The target is a bacterial Rrf2 family transcriptional regulator.

Target sequence: MKLSTRSRYGTRAMLDLALNAESGPVRLKDLAQRQGVSVKYLEQIIPALKNGGFIRSIRGINGGYMLAKDMSKITLLEIILALEGPLAPVDCVDAPRLCPRSKACATHEVWRDVRAAIDGVLEAKTLAELAARHTQLNAKKKKA

Starting minibinder: SVERIFRRMRREGMSDEAVRYYRPLYRRMYERRGPSDAAGAYQALRAIVDQAIRSHRRALAAQ

Here is the predicted structure of the unmutated complex.
Amino acid sequence: MKLSTRSRYGTRAMLDLALNAESGPVRLKDLAQRQGVSVKYLEQIIPALKNGGFIRSIRGINGGYMLAKDMSKITLLEIILALEGPLAPVDCVDAPRLCPRSKACATHEVWRDVRAAIDGVLEAKTLAELAARHTQLNAKKKKA
Amino acid sequence: SVERIFRRMRREGMSDEAVRYYRPLYRRMYERRGPSDAAGAYQALRAIVDQAIRSHRRALAAQ
Repeated sequence: MKLSTRSRYGTRAMLDLALNAESGPVRLKDLAQRQGVSVKYLEQIIPALKNGGFIRSIRGINGGYMLAKDMSKITLLEIILALEGPLAPVDCVDAPRLCPRSKACATHEVWRDVRAAIDGVLEAKTLAELAARHTQLNAKKKKA
Repeated sequence: SVERIFRRMRREGMSDEAVRYYRPLYRRMYERRGPSDAAGAYQALRAIVDQAIRSHRRALAAQ
């Protein structure tokens, strides 16, 4: 298992909104340009982010997207779960019927531990922390 | 209620072990939104669970 392009660009879209939406809604076209992806591709991702309650749309000529909730209360795990669903390293972790040996399989326990570790890392990261780190990294480049 | 959403995961074919793992994880996500946004928190939790069920169905279909 590896994180899909959907998760990568969905996460980057959320970060872009955290950094740029304070002054008003972000147009999808501008987001797409900054992130180097098509508007059409972002339109495929947006419904999952809206359904997860992370973003809301603003109608009108000056409309666009902005965060729907406090970015300190949005974890990276929530974003990825809304985009991908569960992040099991192998399918039998969450669907043991796919492997007839899963109940007697010592490696199954290892894969459950890997799932928990991945989820733990992602749950420990908030969108606010990611935005602060991004700003820090870019400030370091300018000050150097 | 929130418990109905977790029971739905089981009815849709997720194992007891999986539900036991995901329940506290998804409950923390639900509770993080706070009481002032209870309707939005419920809708978002349902959307996340729907995605988990779709992912489960895709894994089964790939066999």

Every structure and outcome below was predicted by a model, and none was verified by measurement.

Round 1 made the binder swaps L25F and Q51F, which lowered predicted affinity. Leu25 in helix 2 had rested against the target's Leu77 and Asp119, while Gln51 in helix 3 had hydrogen-bonded to the target's Leu83 backbone. A phenylalanine side chain cannot make that bond, although the variant's pose was too uncertain to confirm a cause. The starting sequence remained the working design.

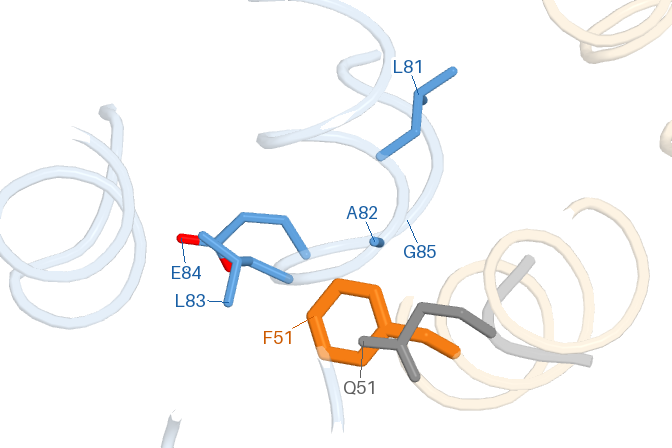
Q51F overlaid on the earlier pose near target Leu83 and Glu84, with the old side chain gray, the new one orange and target residues blue. Throughout, dashed lines are the polar contacts of just the one model drawn; the text goes by what most predictions agree on, which may be fewer bonds.

Round 2 tried Y21I and A44H, and the modelled interface was worse than the working design's. No reliable placement emerged. Isoleucine lacks the hydroxyl of Tyr21, which had hydrogen-bonded to target Asp119, and histidine may have been too bulky where Ala44 met target Gly52.

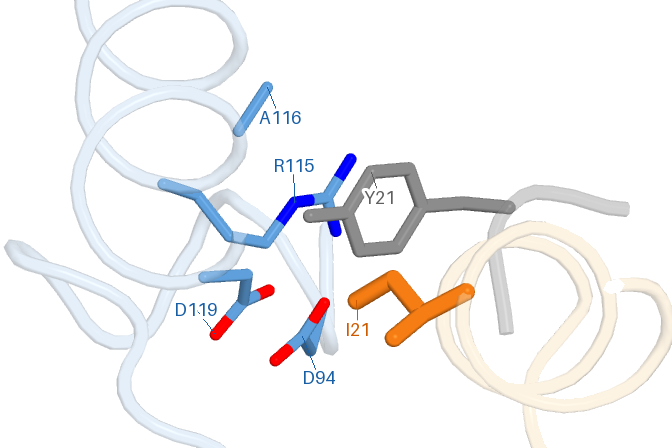
Y21I overlaid on the earlier pose, beside target Arg115, Ala116 and Asp119.

With L25G and Y26S in round 3, predicted affinity came out lower. These helix 2 neighbours had covered the target's Leu77 and Leu81. The new contacts were unresolved, but both swaps removed hydrophobic surface, and glycine may also have loosened the helix.

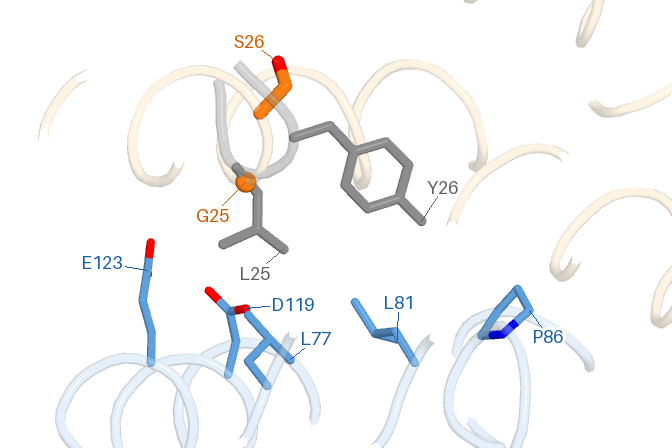
L25G and Y26S near target Leu77, Leu81 and Asp119.

In round 4, Y26I with R33V appeared detrimental to modelled binding. The binder's Arg33 had hydrogen-bonded to the target's Gly52 backbone while sitting near the like charge of target Lys69. Valine removed both the charge and the hydrogen-bonding group, and isoleucine replaced the ring against target Leu81. With no dependable pose, neither swap could be singled out.

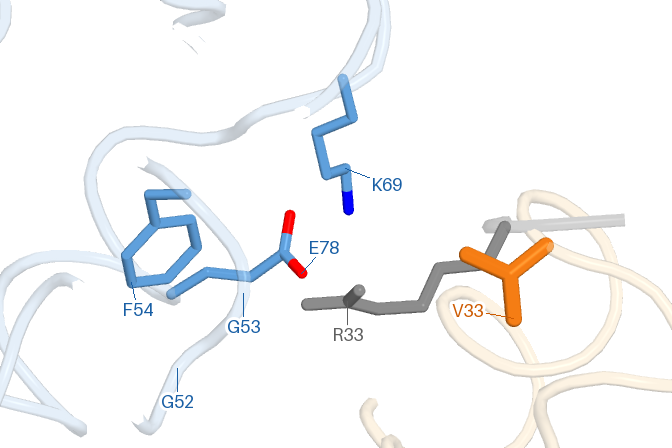
R33V overlaid on the earlier pose, near target Gly52, Phe54 and Lys69.

The round 5 variant, Y22Q plus L60M, was predicted to perform worse than the working design. Tyr22 had touched target Pro86 and hydrogen-bonded to target Asp94, and Leu60 had leaned on target Leu98. More flexible side chains may have filled these spots less well, though the model could not settle where they went.

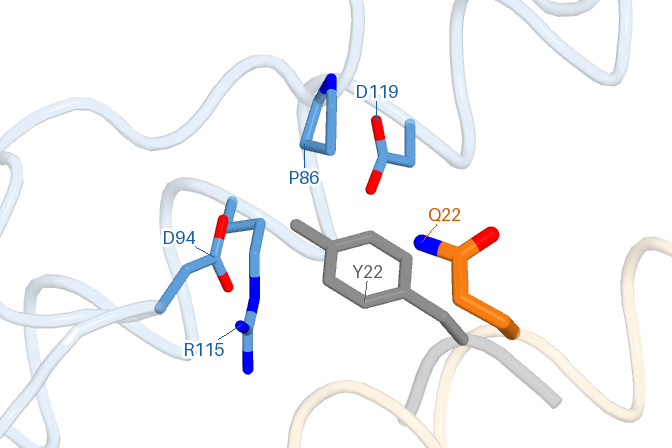
Y22Q overlaid on the earlier pose, beside target Pro86 and Asp94.

When round 6 introduced Y21Q and Q51F, the computed verdict was impaired binding, with no trustworthy pose. The swaps replaced the hydrogen-bond partners of target Asp119 and Leu83. Phe51 had now appeared in two losing variants, but always with a second swap, so its own effect stayed unknown.

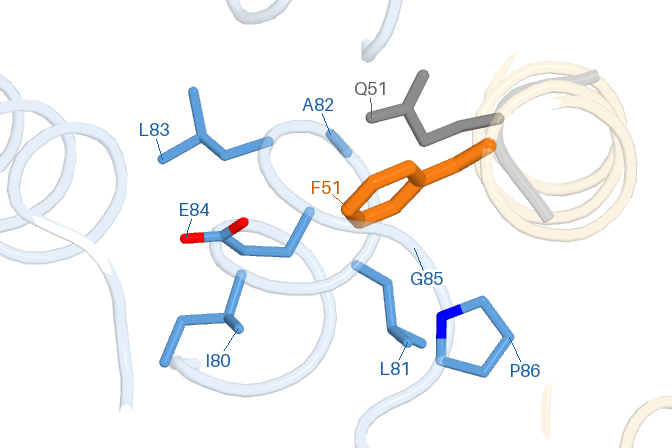
Q51F overlaid on the earlier pose, along the target stretch from Ile80 to Pro86.

Round 7 paired Y22F with R33Y, which decreased predicted affinity. Phenylalanine kept the ring of Tyr22 but dropped its hydroxyl, plausibly costing the bond to target Asp94. The binder's placement was too doubtful to show what Tyr33 did in place of the arginine.

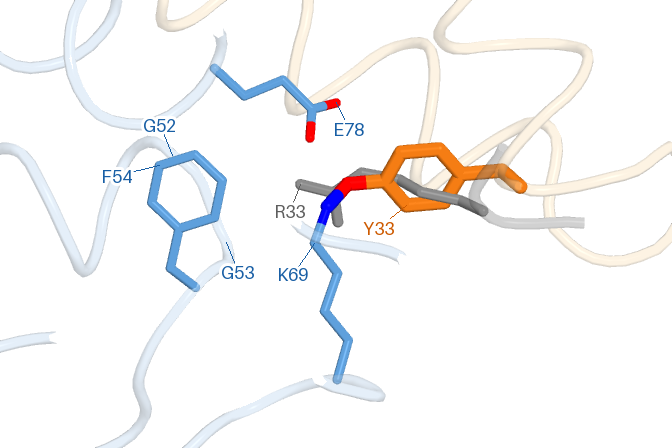
R33Y near target Gly52, Phe54, Lys69 and Glu78.

Round 8 tried R33W and S55Q, and the modelled interface was far better than the working design's. Trp33 gave up the bond to target Gly52, but lay against the target's Phe54, Lys69 and Lys73 and hydrogen-bonded to the Lys73 backbone. A large neutral ring probably suited that phenyl group and the lysines' hydrocarbon stems, without arginine's repulsion.

In helix 3, Ser55 had only grazed the target's Glu84 and Pro86, whereas the longer Gln55 hydrogen-bonded to both backbones. Elsewhere, the binder's Glu17 gained a hydrogen bond to target His108, and its Tyr22 eased away from target Pro86. The gain could not be divided between the swaps, and both entered the working design.

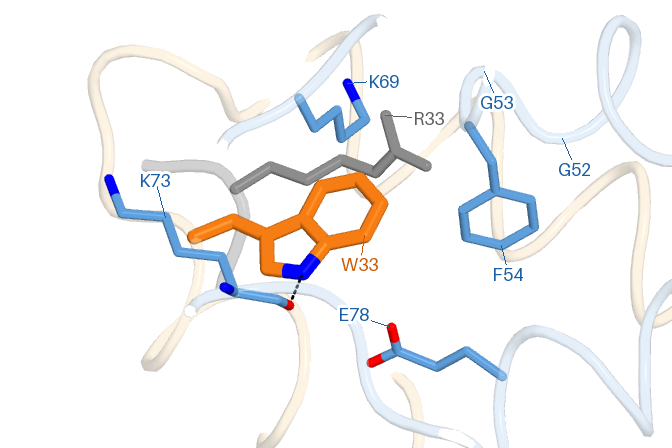
R33W among target Phe54, Lys69 and Lys73.

With R32A and Q55M in round 9, predicted affinity fell far below that of the new working design. Arg32 had formed a salt bridge with target Glu78 and a hydrogen bond to the target's Lys73 backbone. Alanine's side chain could supply neither, and methionine lacked the amide of Gln55. Those losses were the likely cause, though no clear pose emerged.

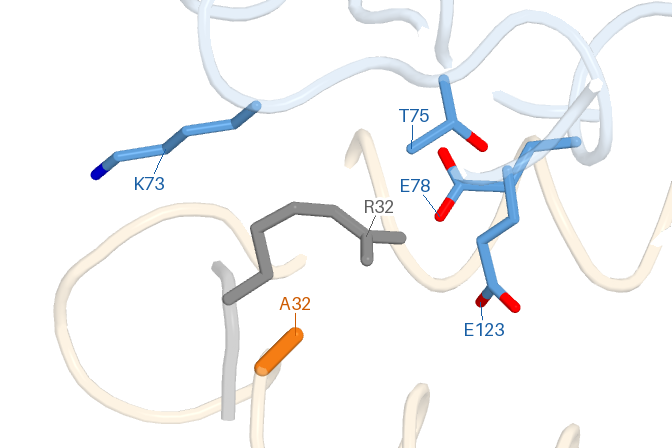
R32A overlaid on the earlier pose, near target Lys73, Thr75, Glu78 and Glu123.

In round 10, R28Y with L60A appeared strongly detrimental to modelled binding. The complex was poorly defined, but tyrosine could not have kept Arg28's salt bridge to target Glu123. Alanine was probably too short to replace Leu60 against target Leu98.

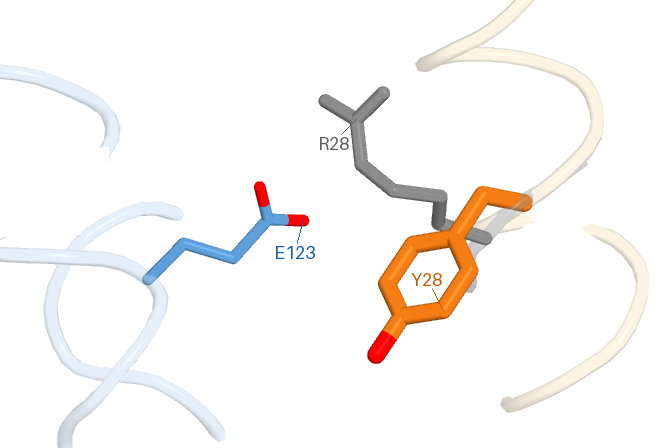
R28Y overlaid on the earlier pose, beside target Glu123.

The round 11 variant, E17D plus H56M, was predicted to perform far worse than the working design. Glu17 had hydrogen-bonded to target His108 and paired with the charge of target Arg112, while His56 had rested on target Ala95. Aspartate kept the charge but may have lacked the reach. The unresolved pose left the loss of the histidine ring equally suspect.

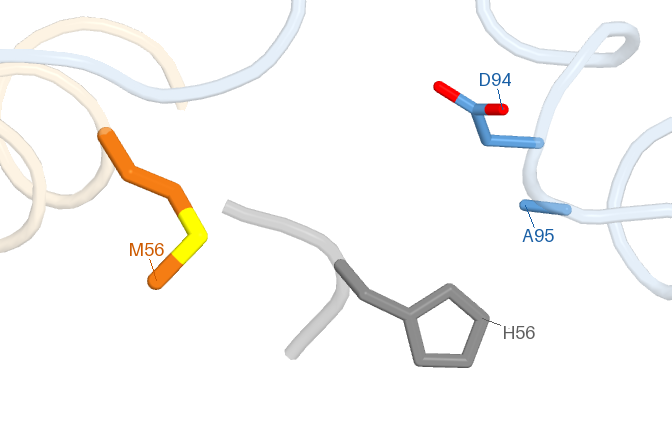
H56M overlaid on the earlier pose, beside target Asp94 and Ala95.

When round 12 introduced Y22W and L60F, the computed verdict was severely impaired binding. By then Tyr22 only brushed the target's Pro86 and Arg115, while Leu60 still met target Leu98. The bigger rings may not have fitted, but without a credible pose the contacts did not explain so large a drop.

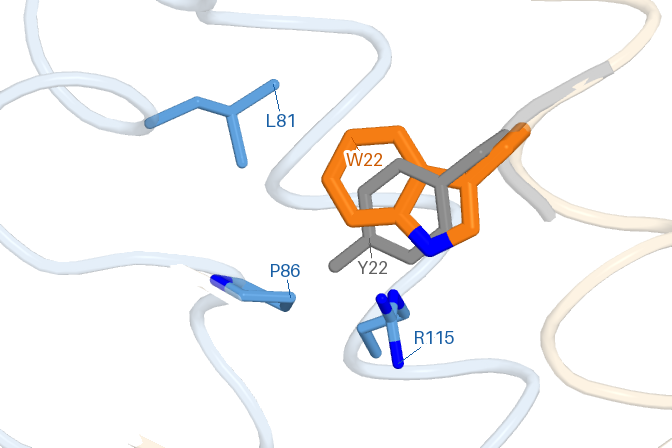
Y22W near target Leu81, Pro86 and Arg115.

Round 13 combined M29R and H56K, which sharply decreased predicted affinity. Met29 had lain against target Glu78, and His56 against target Ala95. Both swaps put positive charge near acidic parts of the target, yet the model found no convincing arrangement. Partly burying those charges may have cost more than pairing could repay.

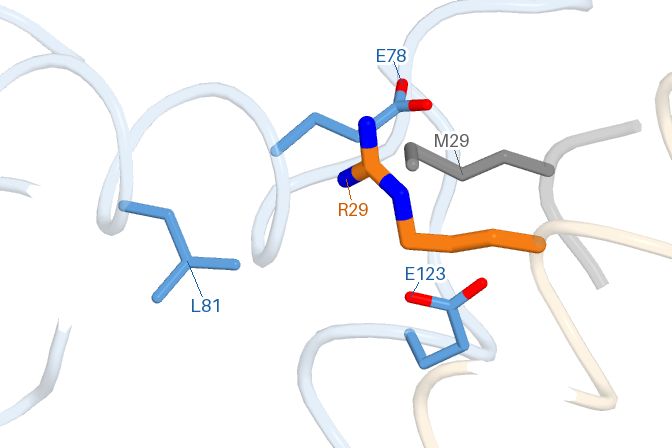
M29R near target Glu78, Leu81 and Glu123.

Round 14 tried E17P and L25W, and the modelled interface was far worse than the working design's. Proline removed the carboxylate that had engaged target His108 and Arg112, and may have disturbed helix 2. Tryptophan may have crowded the spot where Leu25 met target Leu81, though the variant could not be placed reliably.

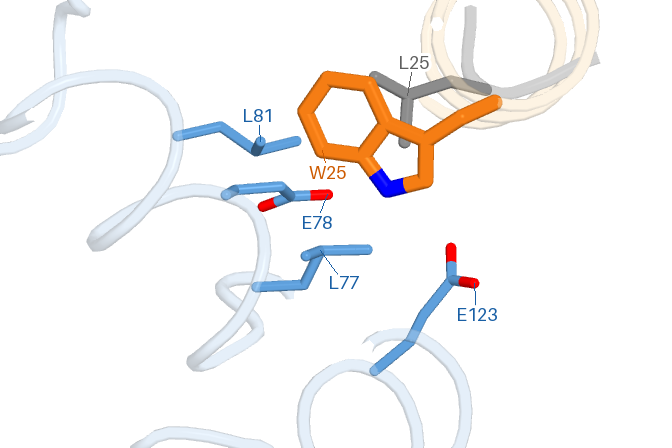
L25W overlaid on the earlier pose, near target Leu77, Glu78 and Leu81.

With W33D and A44S in round 15, predicted affinity was far lower. Asp33 formed a salt bridge with target Lys69, and Ser44 hydrogen-bonded to the target's Gly52 backbone. However, the tryptophan's packing and hydrogen bond disappeared, as did the salt bridges from binder Asp37 to target Lys69 and from binder Glu17 to target Arg112. Lys69 had in effect changed partners, and the new polar contacts apparently could not make up for the ring.

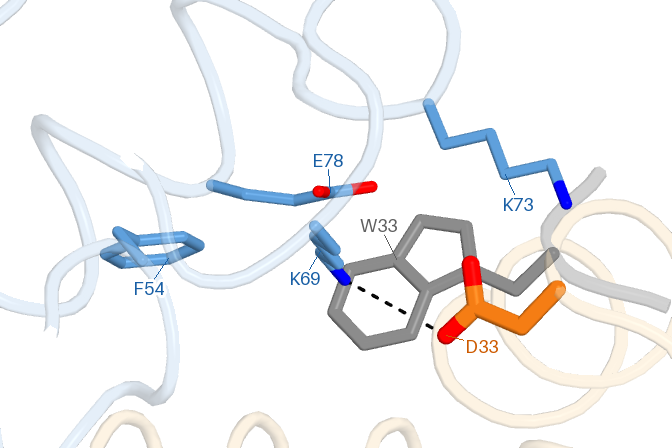
W33D among target Phe54, Lys69, Lys73 and Glu78.

In round 16, Q51Y with Q63V appeared highly detrimental to modelled binding. Gln51 had fitted along the target from Ala82 to Gly85, where a rigid ring may have been hard to accommodate. The binder's terminal Gln63 had touched target Leu98. Where either replacement sat remained uncertain.

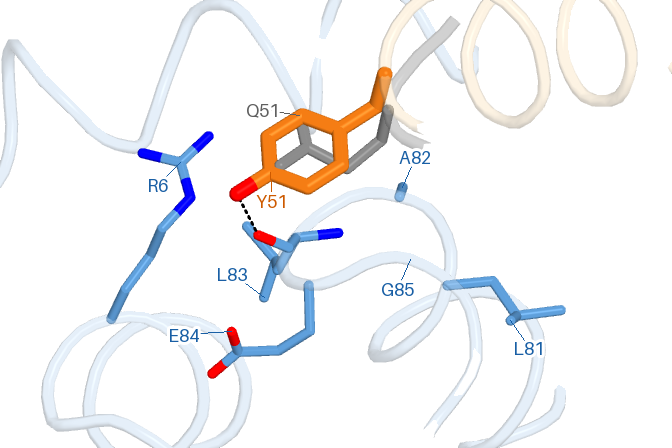
Q51Y near target Arg6 and the stretch from Leu81 to Gly85.

The round 17 variant, P24D plus W33Y, was predicted to perform better than the working design. Tyr33 stayed against the target's Lys69 and Lys73, with a backbone hydrogen bond to the latter, and added packing and a hydrogen bond to target Glu78. The binder's Ala44 now covered target Phe54, and its Arg32 gained a salt bridge to target Glu123.

Neither Pro24 nor Asp24 made steady contact with the target, but removing a proline may have stabilized helix 2, so tyrosine could not take sole credit. Tyr33 had also appeared in the losing round 7, which suggests that its value depended on the surrounding sequence or was masked there by Y22F. Both P24D and W33Y were kept.

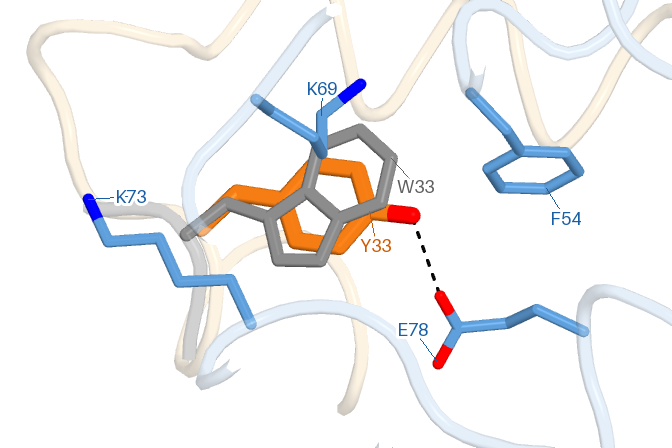
W33Y among target Phe54, Lys69, Lys73 and Glu78.

That variant was the best overall. It differed from the start by P24D, R33Y and S55Q, and was predicted to bind far better, with a confidently modelled interface.

Final minibinder: SVERIFRRMRREGMSDEAVRYYRDLYRRMYERYGPSDAAGAYQALRAIVDQAIRQHRRALAAQ

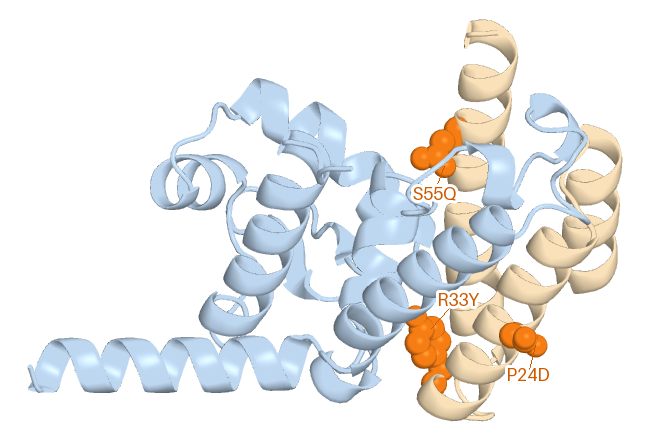
The whole final complex, with the target pale blue, the binder pale orange and the side chains that differ from the start as orange spheres.

For this target, the predictions favored a neutral aromatic able to hydrogen-bond at binder position 33, against target Lys69 and Lys73, together with a glutamine at 55 that reached the backbone of target Pro86. In helix 2 they favored keeping Glu17 for target His108 and Arg112, Tyr21 for target Asp119, and Arg28 and Arg32 for the acidic patch formed by target Glu78 and Glu123. The best design also retained Tyr22, Leu25, Tyr26 and Met29, with aspartate replacing proline at 24. In helix 3 it kept a small Ala44, Gln51 along the target's Leu83 backbone, His56 on target Ala95 and Leu60 on target Leu98.

The predictions disfavored variants with aromatics at binder position 51, glycine or large rings at 25, positive charges at 29 and 56, or an acid replacing the ring at 33, as well as those that removed the helix 2 salt bridges. Because every swap was tested with a partner, these preferences are firmer for the combinations than for any single residue.